Interviewer: The starting design is an antibody Fv against spore-associated protein A from Luteipulveratus mongoliensis.

Target: MGVLQPAEAHTASEAIAAGCGSGFKTVTDGHRAVTTPTGAKWGDVYLTYNASTRENCVVTVKTSYHGTASKTLARIAIEGESSFHQDWKAYEHFAAIKVKAGGKCVAYWADIAAPTGTAHAAGGRWDFANCG

Starting design: VH: QVQLQQPGAELVKPGASVKLSCKASGYLSYYAYMNWVKQRPGQGLEWIGNIQPHYGNTHYNEKFKNKATLTVDTSSSTAYMQLSSLTSDDSAVYYCANFSVVGDYWGQGTLVTVSA VL: DIVMTQAAPSVPVTPGESVSISCRSSKSLLGSDGKNKLYWFLQRPGQSPQLLIYRGSKRYSGVPDRFSGSGSGTAFTLRISRVEAEDVGVYYCLQDVNNINTFGAGTKLELK

The predicted pose of the binder on its target:
Amino acid sequence: MGVLQPAEAHTASEAIAAGCGSGFKTVTDGHRAVTTPTGAKWGDVYLTYNASTRENCVVTVKTSYHGTASKTLARIAIEGESSFHQDWKAYEHFAAIKVKAGGKCVAYWADIAAPTGTAHAAGGRWDFANCG
Amino acid sequence: QVQLQQPGAELVKPGASVKLSCKASGYLSYYAYMNWVKQRPGQGLEWIGNIQPHYGNTHYNEKFKNKATLTVDTSSSTAYMQLSSLTSDDSAVYYCANFSVVGDYWGQGTLVTVSA
Amino acid sequence: DIVMTQAAPSVPVTPGESVSISCRSSKSLLGSDGKNKLYWFLQRPGQSPQLLIYRGSKRYSGVPDRFSGSGSGTAFTLRISRVEAEDVGVYYCLQDVNNINTFGAGTKLELK
Repeated sequence: MGVLQPAEAHTASEAIAAGCGSGFKTVTDGHRAVTTPTGAKWGDVYLTYNASTRENCVVTVKTSYHGTASKTLARIAIEGESSFHQDWKAYEHFAAIKVKAGGKCVAYWADIAAPTGTAHAAGGRWDFANCG
Repeated sequence: QVQLQQPGAELVKPGASVKLSCKASGYLSYYAYMNWVKQRPGQGLEWIGNIQPHYGNTHYNEKFKNKATLTVDTSSSTAYMQLSSLTSDDSAVYYCANFSVVGDYWGQGTLVTVSA
Repeated sequence: DIVMTQAAPSVPVTPGESVSISCRSSKSLLGSDGKNKLYWFLQRPGQSPQLLIYRGSKRYSGVPDRFSGSGSGTAFTLRISRVEAEDVGVYYCLQDVNNINTFGAGTKLELK
């Protein structure tokens, strides 16, 4: 069970603070809806940055199925690295991944699965940017 | 990370169809296209087409638009290419590949042999 | 329809030498985002292709720095400094404008 109440979806601020910590702010071009193939929105993904620690953090926030555990992905790729970093587990509320990527370009991705069956939503930016 | 698994070989008869599979182990990127590439023995690479796994939209090389049909089953993380009306010119290795600025993933290829 | 041309079908080299491989396109590969939609792949004998260079000049992760790409628009060059035996294979350029791809015919690198 997650830390927060299952009766209400997290705001962006709440999920960022819980998943990333203090001092993280959403960057330019750092927000995408997480949508099904037909465009239904199941949540949001945020690429955030902490200038003091030079860390990036990706948070995938559920609105559909909030409070019900389902596979939830937060992923970040750092340009120049051979693999990406991710948090991909069953969560009730959000997934988050934090990396030290200041000064490097990053790409980010999210996925929210339904609790049963094979339906899922996805969103993100599969291109390197935010290189500060 | 991501690995793309293809059957090693398919032996088929002229005039038949074959459906080639490409199973992603690990997370299949739903915004990166899955590409299919043909290579006849001793020859270069030819791009056949691609499919966006999440939305299902496709693009085809005009040469192959009446030969190949691309689909995806997201529940099994498997992309498919059906080749129809096979002739000896279709004998080749067929690769699936998911490549982008973020990642480069290729299957090992399926050798299709069209033989009477 | 974008035509990709690699004028040299093969290039013989001695280990330790440097070599350049050219690729030209019939139309500009510079996207509206200012990025060249050009990839370089190496296919070693008996293997699947592997990415070396994206956006015309960026090395893919894990690719040795003796590989470099340059050019923009319609003319691109892959340079291999200090060629090693493991560099043998066929080099392909690939354009990726508007999610439509076209390979060049390939350039085979052969050790003397």

How does it sit?

Designer: Every structure and outcome here is computed rather than measured, so real binding may differ. H: and L: mark the binder's heavy and light chains, unprefixed residues are the target's, and numbering is sequential along each chain.

On the target's strands, H:Y27 lies against L73, R75, W88 and D111, while H:Y30 and H:Y31 meet W109. H:H54 and H:Y55 sit by P37, and H:V101 and H:V102 cover the loop from W126 to F128. The light chain faces the acidic E79 and D127 and reaches G80 to S82.

Interviewer: In CDR-H1, H:Y30 rests against W109 and H120. What does H:Y30R do to the interaction?

Designer: Nothing notable; the predicted interaction holds. Arginine keeps H120 and trades the W109 packing for a salt bridge with D111, perhaps an even exchange. The parent sequence, meaning the best design so far, stays unchanged.

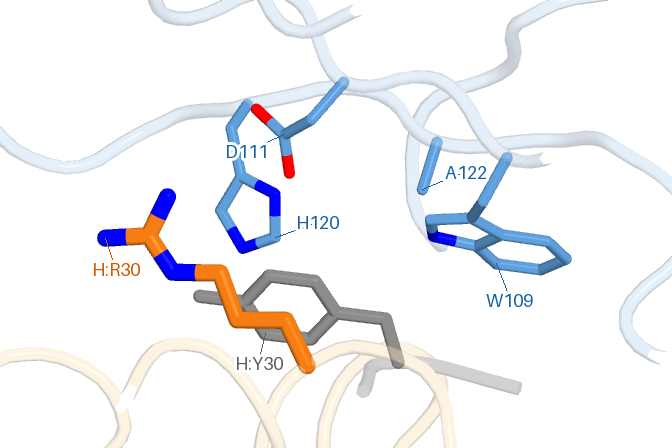
H:Y30R beside W109, D111 and H120, with the old side chain gray, the new one orange and target residues blue. In every panel, a dashed line is a polar contact in that particular model; the discussion ignores those that don't recur across predictions.

Interviewer: H:Y31 contacts W109 and W126, and L:K58 forms a salt bridge with E79. Is it correct that H:Y31V with L:K58E outperforms the parent sequence?

Designer: No, it is predicted to underperform badly. No reliable pose emerges, so the new contacts are unknown. Glutamate facing E79 could be repelled, but its effect can't be separated from the valine's.

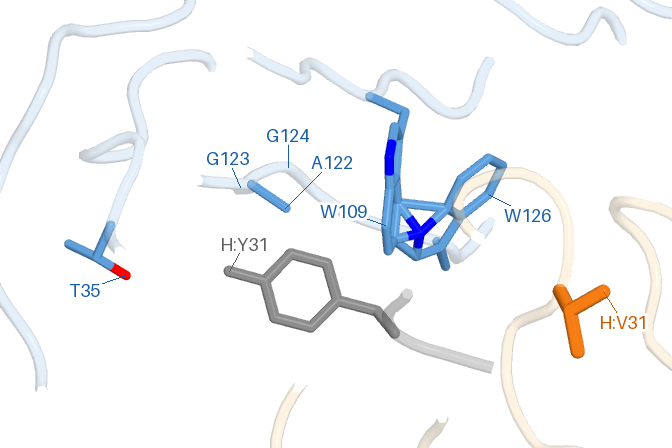
H:Y31V laid onto the earlier design's pose, near W109 and W126.

Interviewer: H:Y105 in CDR-H3 only grazes F84. Judge H:Y105N: does binding drop?

Designer: No, predicted binding holds steady, and the substitution isn't kept. Asparagine makes no lasting contact, and H:Q1 loses its S83 packing and its hydrogen bond to the F84 backbone. This edge probably contributes little.

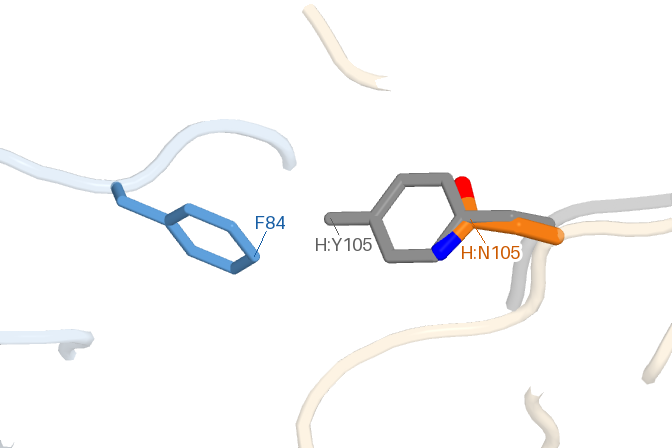
H:Y105N beside the target's F84.

Interviewer: H:Y27 lies across the strands and hydrogen-bonds to D111, while H:Y105 skims F84. Does H:Y27K with H:Y105R show enhanced affinity?

Designer: No, predicted affinity is greatly diminished, and the binder can't be placed with confidence. Since H:Y105 tolerates asparagine, I suspect the loss of the H:Y27 ring, though either new positive charge could also hurt.

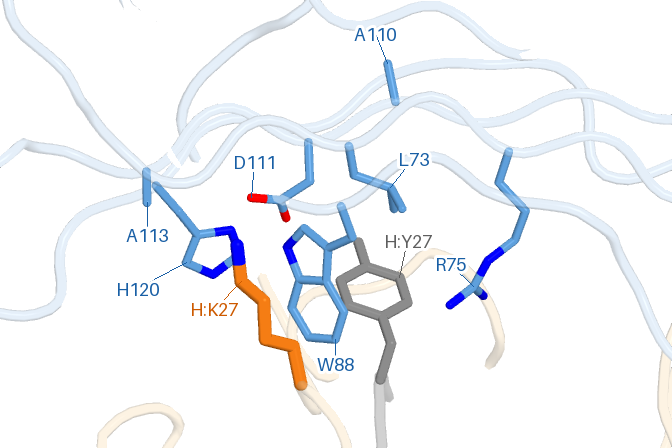
H:Y27K laid onto the earlier design's pose, near L73, R75, W88 and D111.

Interviewer: The framework residue L:Y54 presses against E79 and hydrogen-bonds to it. Is L:Y54L bad news for binding?

Designer: Yes, the prediction is worse. Leucine has no stable target contact. It lacks a hydroxyl to offer the carboxylate, which may explain the loss.

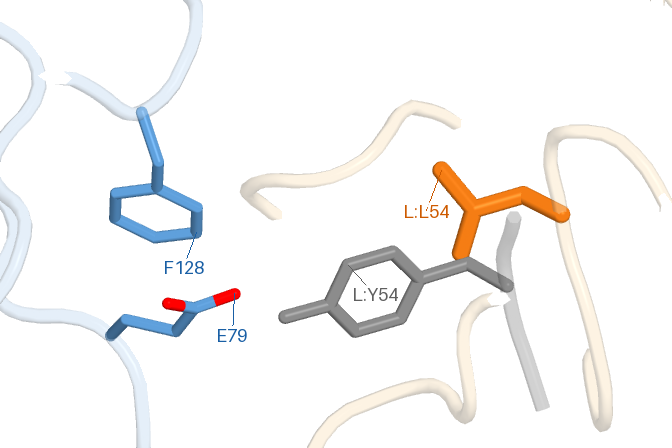
L:Y54L with the target's E79 and F128.

Interviewer: And what does L:Y54S, replacing that same partner of E79, do to the interaction?

Designer: It loosens the modelled interaction. Serine also makes no steady contact, and as with leucine, L:S61 loses its packing against S82. A hydroxyl alone seems insufficient without the ring that carries it out to E79. Tyrosine stays.

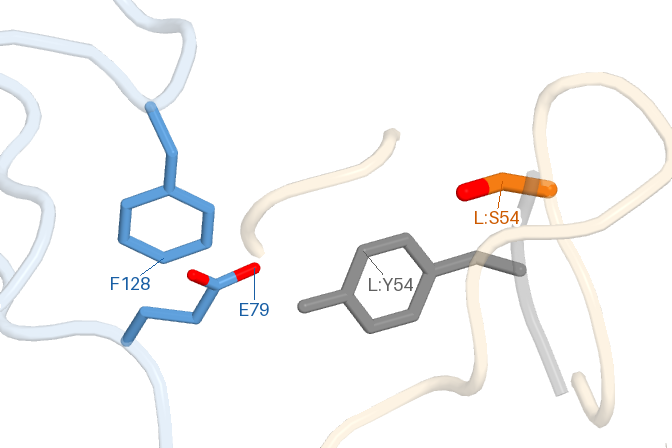
L:Y54S with the target's E79 and F128.

Interviewer: H:S29 brushes W109 and W126, and H:V101 lies against D127 and F128. Is it correct that H:S29T with H:V101P outperforms the parent sequence?

Designer: Correct, it is predicted to do better, and both substitutions carry forward. Threonine lightly touches D111 and A122, proline keeps F128, and H:Y27 loses its hydrogen bond to D111. These contacts don't explain the gain. Proline might stiffen CDR-H3 in a useful shape, but neither substitution appears alone.

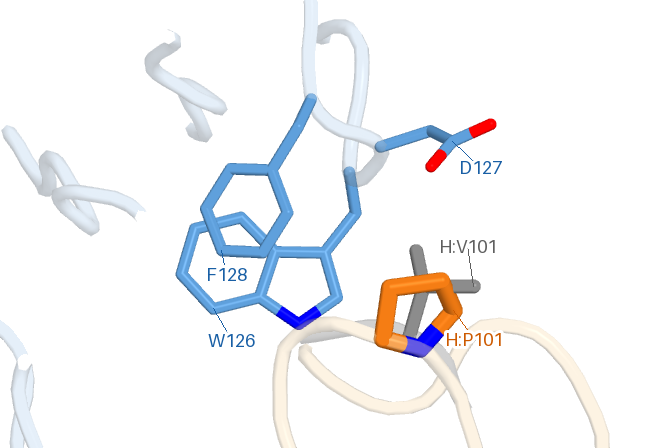
H:V101P beside W126, D127 and F128.

Interviewer: H:Y30 now just grazes R75 and W109, while L:K58 still pairs with E79. Judge H:Y30E with L:K58Y: does binding drop?

Designer: Yes, computed binding drops. Glutamate only brushes W126, and tyrosine only brushes E79. Other contacts rearrange, with L:K35 gaining a salt bridge to D127. Losing the bridge to E79 is a plausible cause, consistent with the L:K58E variant, although both variants include another substitution.

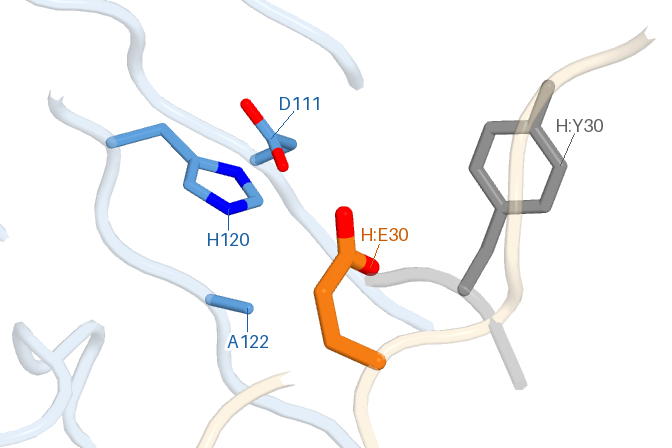
H:Y30E near D111, H120 and A122, with the old binder laid onto the new pose.

Interviewer: H:Y30 has only that light contact with R75 and W109, as H:Y105 does with F84. Does H:Y30G with H:Y105W show enhanced affinity?

Designer: No, predicted affinity is comparable, and neither is kept. Glycine skims W109, and tryptophan settles against F84 as H:Q1 loses that contact. The ring of H:Y30 looks dispensable, unless the tryptophan is compensating.

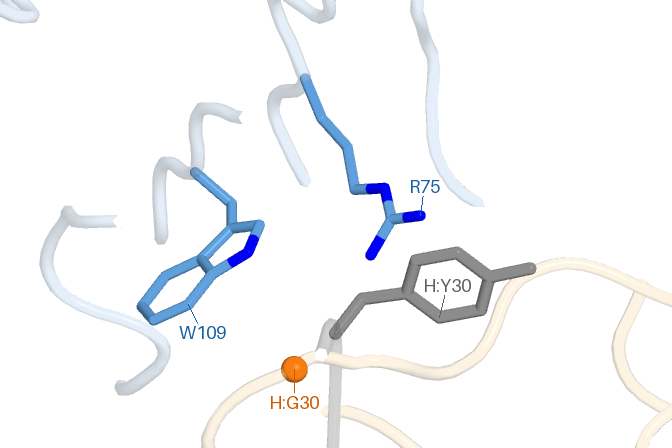
H:Y30G beside R75 and W109.

Interviewer: In CDR-H2, H:Y55 leans on P37 and hydrogen-bonds to T35 and the A122 backbone. Is H:Y55G bad news for binding?

Designer: Yes, binding is expected to weaken. Glycine scarcely reaches P37, the tyrosine's hydrogen bonds vanish, and neighbouring H:H54 loses its own bond to the A122 backbone. New contacts with D111 and E81 elsewhere apparently can't replace a ring that covers proline while presenting a hydroxyl.

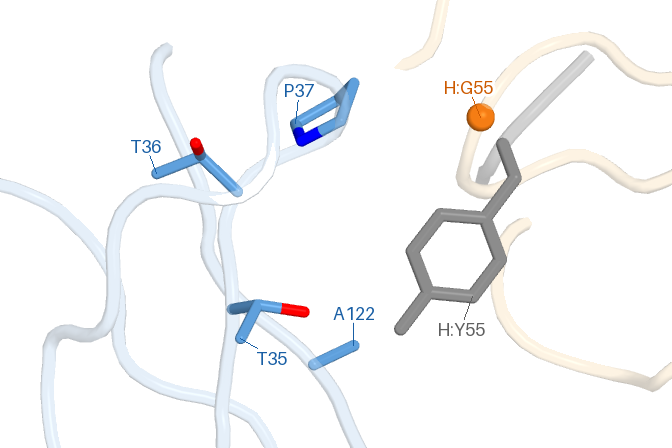
H:Y55G with T35, T36, P37 and A122.

Interviewer: In CDR-L2, L:R55 forms a salt bridge with D127 and hydrogen-bonds to the F128 backbone. L:S61 bonds to the backbones of G80 and S82. What do L:R55K and L:S61I together do to the interaction?

Designer: Nothing notable; it holds in the prediction, and the parent sequence stands. Lysine keeps the salt bridge without the backbone bond, while isoleucine lies along G80, E81 and S82. Positive charge may be the main need at D127, and packing may stand in for serine's hydrogen bonds, though opposing effects could be cancelling.

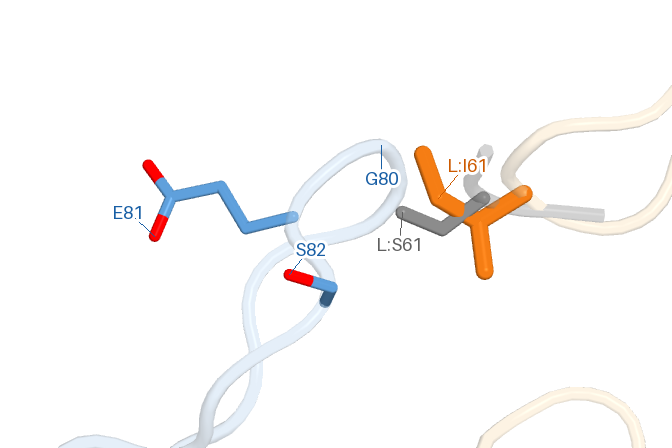
L:S61I beside G80, E81 and S82.

Interviewer: In the current parent sequence, H:Y31 has no persistent target contact. Is it correct that the H:Y31G variant outperforms it?

Designer: Correct, it is predicted to bind better, and it becomes the parent sequence. Glycine only brushes W109 and W126, so direct contact explains little. Removing an idle, bulky ring may give CDR-H1 room or flexibility beside these tryptophans. Here the gain belongs to a single substitution.

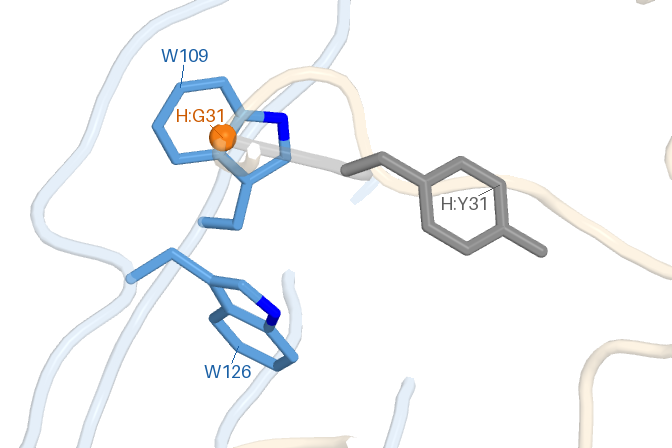
H:Y31G near W109 and W126, with the old binder laid onto the new pose.

Interviewer: H:G31 skims those tryptophans, and H:V102 sits against W126 and F128. Judge H:G31L with H:V102P: does binding drop?

Designer: Yes, predicted binding drops sharply, and the pose shifts. Leucine grazes W126, proline meets F84 instead, and H:H54 leaves T36, H120 and A121 for W109. Renewed bulk in CDR-H1, or consecutive proline residues constraining CDR-H3, could be pushing the binder out of place.

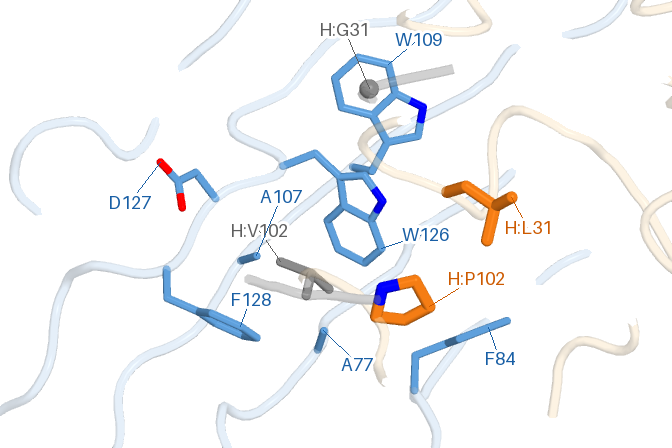
H:V102P and H:G31L with F84, W109, W126 and F128.

Interviewer: H:Y30 lightly touches W109 and D111, and H:G31 does the same with W109 and W126. Does H:Y30R with H:G31D show enhanced affinity?

Designer: No, computed affinity is diminished. Arginine rests on H120, while aspartate forms a salt bridge with R75 and presses against both tryptophans. H:Y27 gains contacts too, but H:Y55 loses its bond to T35. Added contacts can mislead: stripping water from aspartate, or giving up glycine's freedom, may cost more than they return.

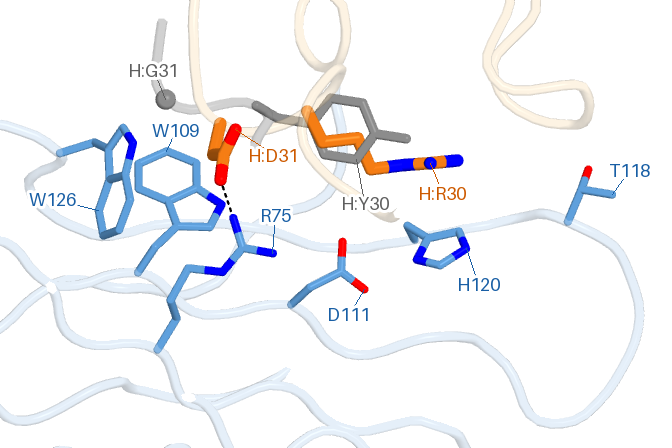
H:Y30R and H:G31D with R75, W109, H120 and W126.

Interviewer: H:Y30 still grazes W109 and D111, and L:S61 hydrogen-bonds to the G80 backbone. Is H:Y30R with L:S61H bad news for binding?

Designer: No, the prediction is good news, and both join the parent sequence. Histidine lies along G80, E81 and S82, while arginine only skims W109 and H120. H:Y27 gains packing against D111 and H:T29 against W109, although H:H54 loses H120 and its bond to the A122 backbone.

Arginine alone is neutral in the starting design, which hints that histidine helps. But the background has changed, and isoleucine covers the same loop in a variant with no gain, so the credit stays with the pair.

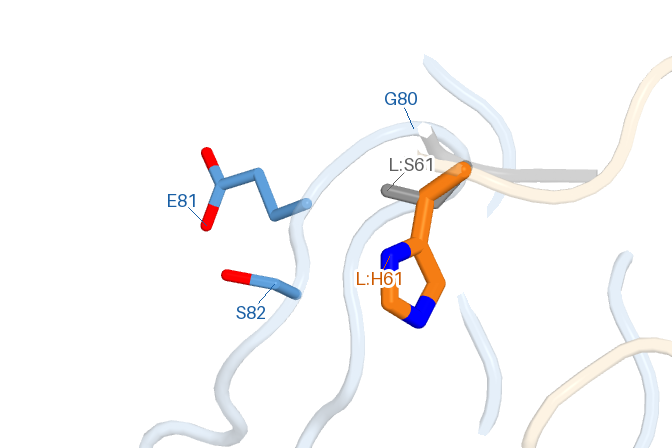
L:S61H beside G80, E81 and S82.

Interviewer: H:Y55 bonds to T35 and covers P37, while H:V102 contacts W126, D127 and F128. What do H:Y55V and H:V102T together do to the interaction?

Designer: They loosen the predicted interaction greatly. The new valine hardly reaches P37, whereas threonine stays against W126 and F128 and adds a hydrogen bond to W126. Given H:Y55G, losing the tyrosine probably matters, and a polar group in an aromatic patch may add to the cost.

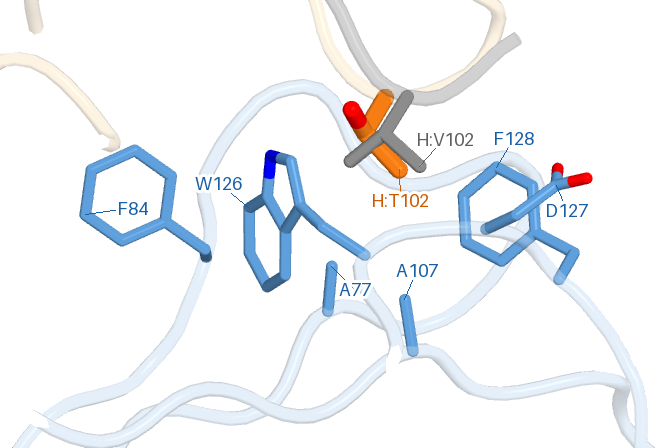
H:V102T beside W126, D127 and F128.

Interviewer: Which design comes out best overall?

Designer: The one carrying H:S29T, H:Y30R, H:Y31G, H:V101P and L:S61H. It is predicted to bind far better than the starting design, and its interface is modelled with confidence.

Final design: VH: QVQLQQPGAELVKPGASVKLSCKASGYLTRGAYMNWVKQRPGQGLEWIGNIQPHYGNTHYNEKFKNKATLTVDTSSSTAYMQLSSLTSDDSAVYYCANFSPVGDYWGQGTLVTVSA VL: DIVMTQAAPSVPVTPGESVSISCRSSKSLLGSDGKNKLYWFLQRPGQSPQLLIYRGSKRYHGVPDRFSGSGSGTAFTLRISRVEAEDVGVYYCLQDVNNINTFGAGTKLELK

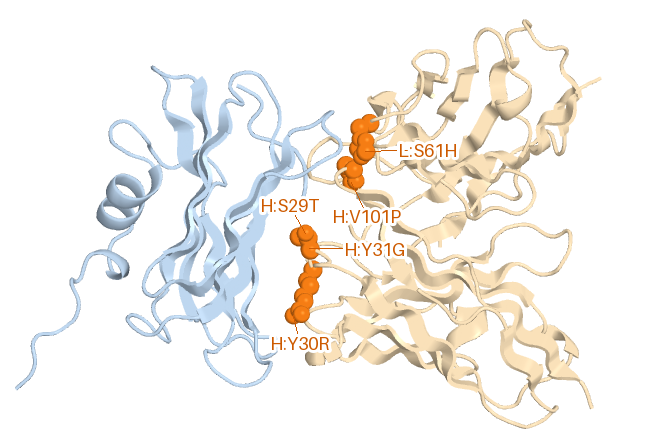
The whole final complex, with the target pale blue, the binder pale orange and side chains that differ from the start as orange spheres.

Interviewer: What does this target want from a binder?

Designer: The predictions favor tyrosines that combine reach, packing and hydrogen bonding. Single substitutions support H:Y55 at T35 and P37, and L:Y54 at E79. H:Y27 spans L73, R75, W88, W109 and D111, though its evidence comes from a paired change. H:H54 also makes broad contact, around T35 to P37, A121 and A122, but is never varied.

They also appear to favor positive charges opposite the acidic loop residues, with L:K58 at E79 and L:R55, or perhaps lysine, at D127. Compact nonpolar H:P101 and H:V102 suit the patch around W126 and F128. Beside W109, the preference is for tiny H:G31, with H:T29 packing against the tryptophans and bonding to R75. L:H61 covers G80 to S82 and is favored together with H:R30, whose position accepts quite different side chains.

The predictions argue against shortening the anchoring tyrosines. Less certainly, because those substitutions come in pairs, they also argue against removing the positive charge facing E79, restoring a side chain at H:G31, or putting proline or threonine in place of H:V102.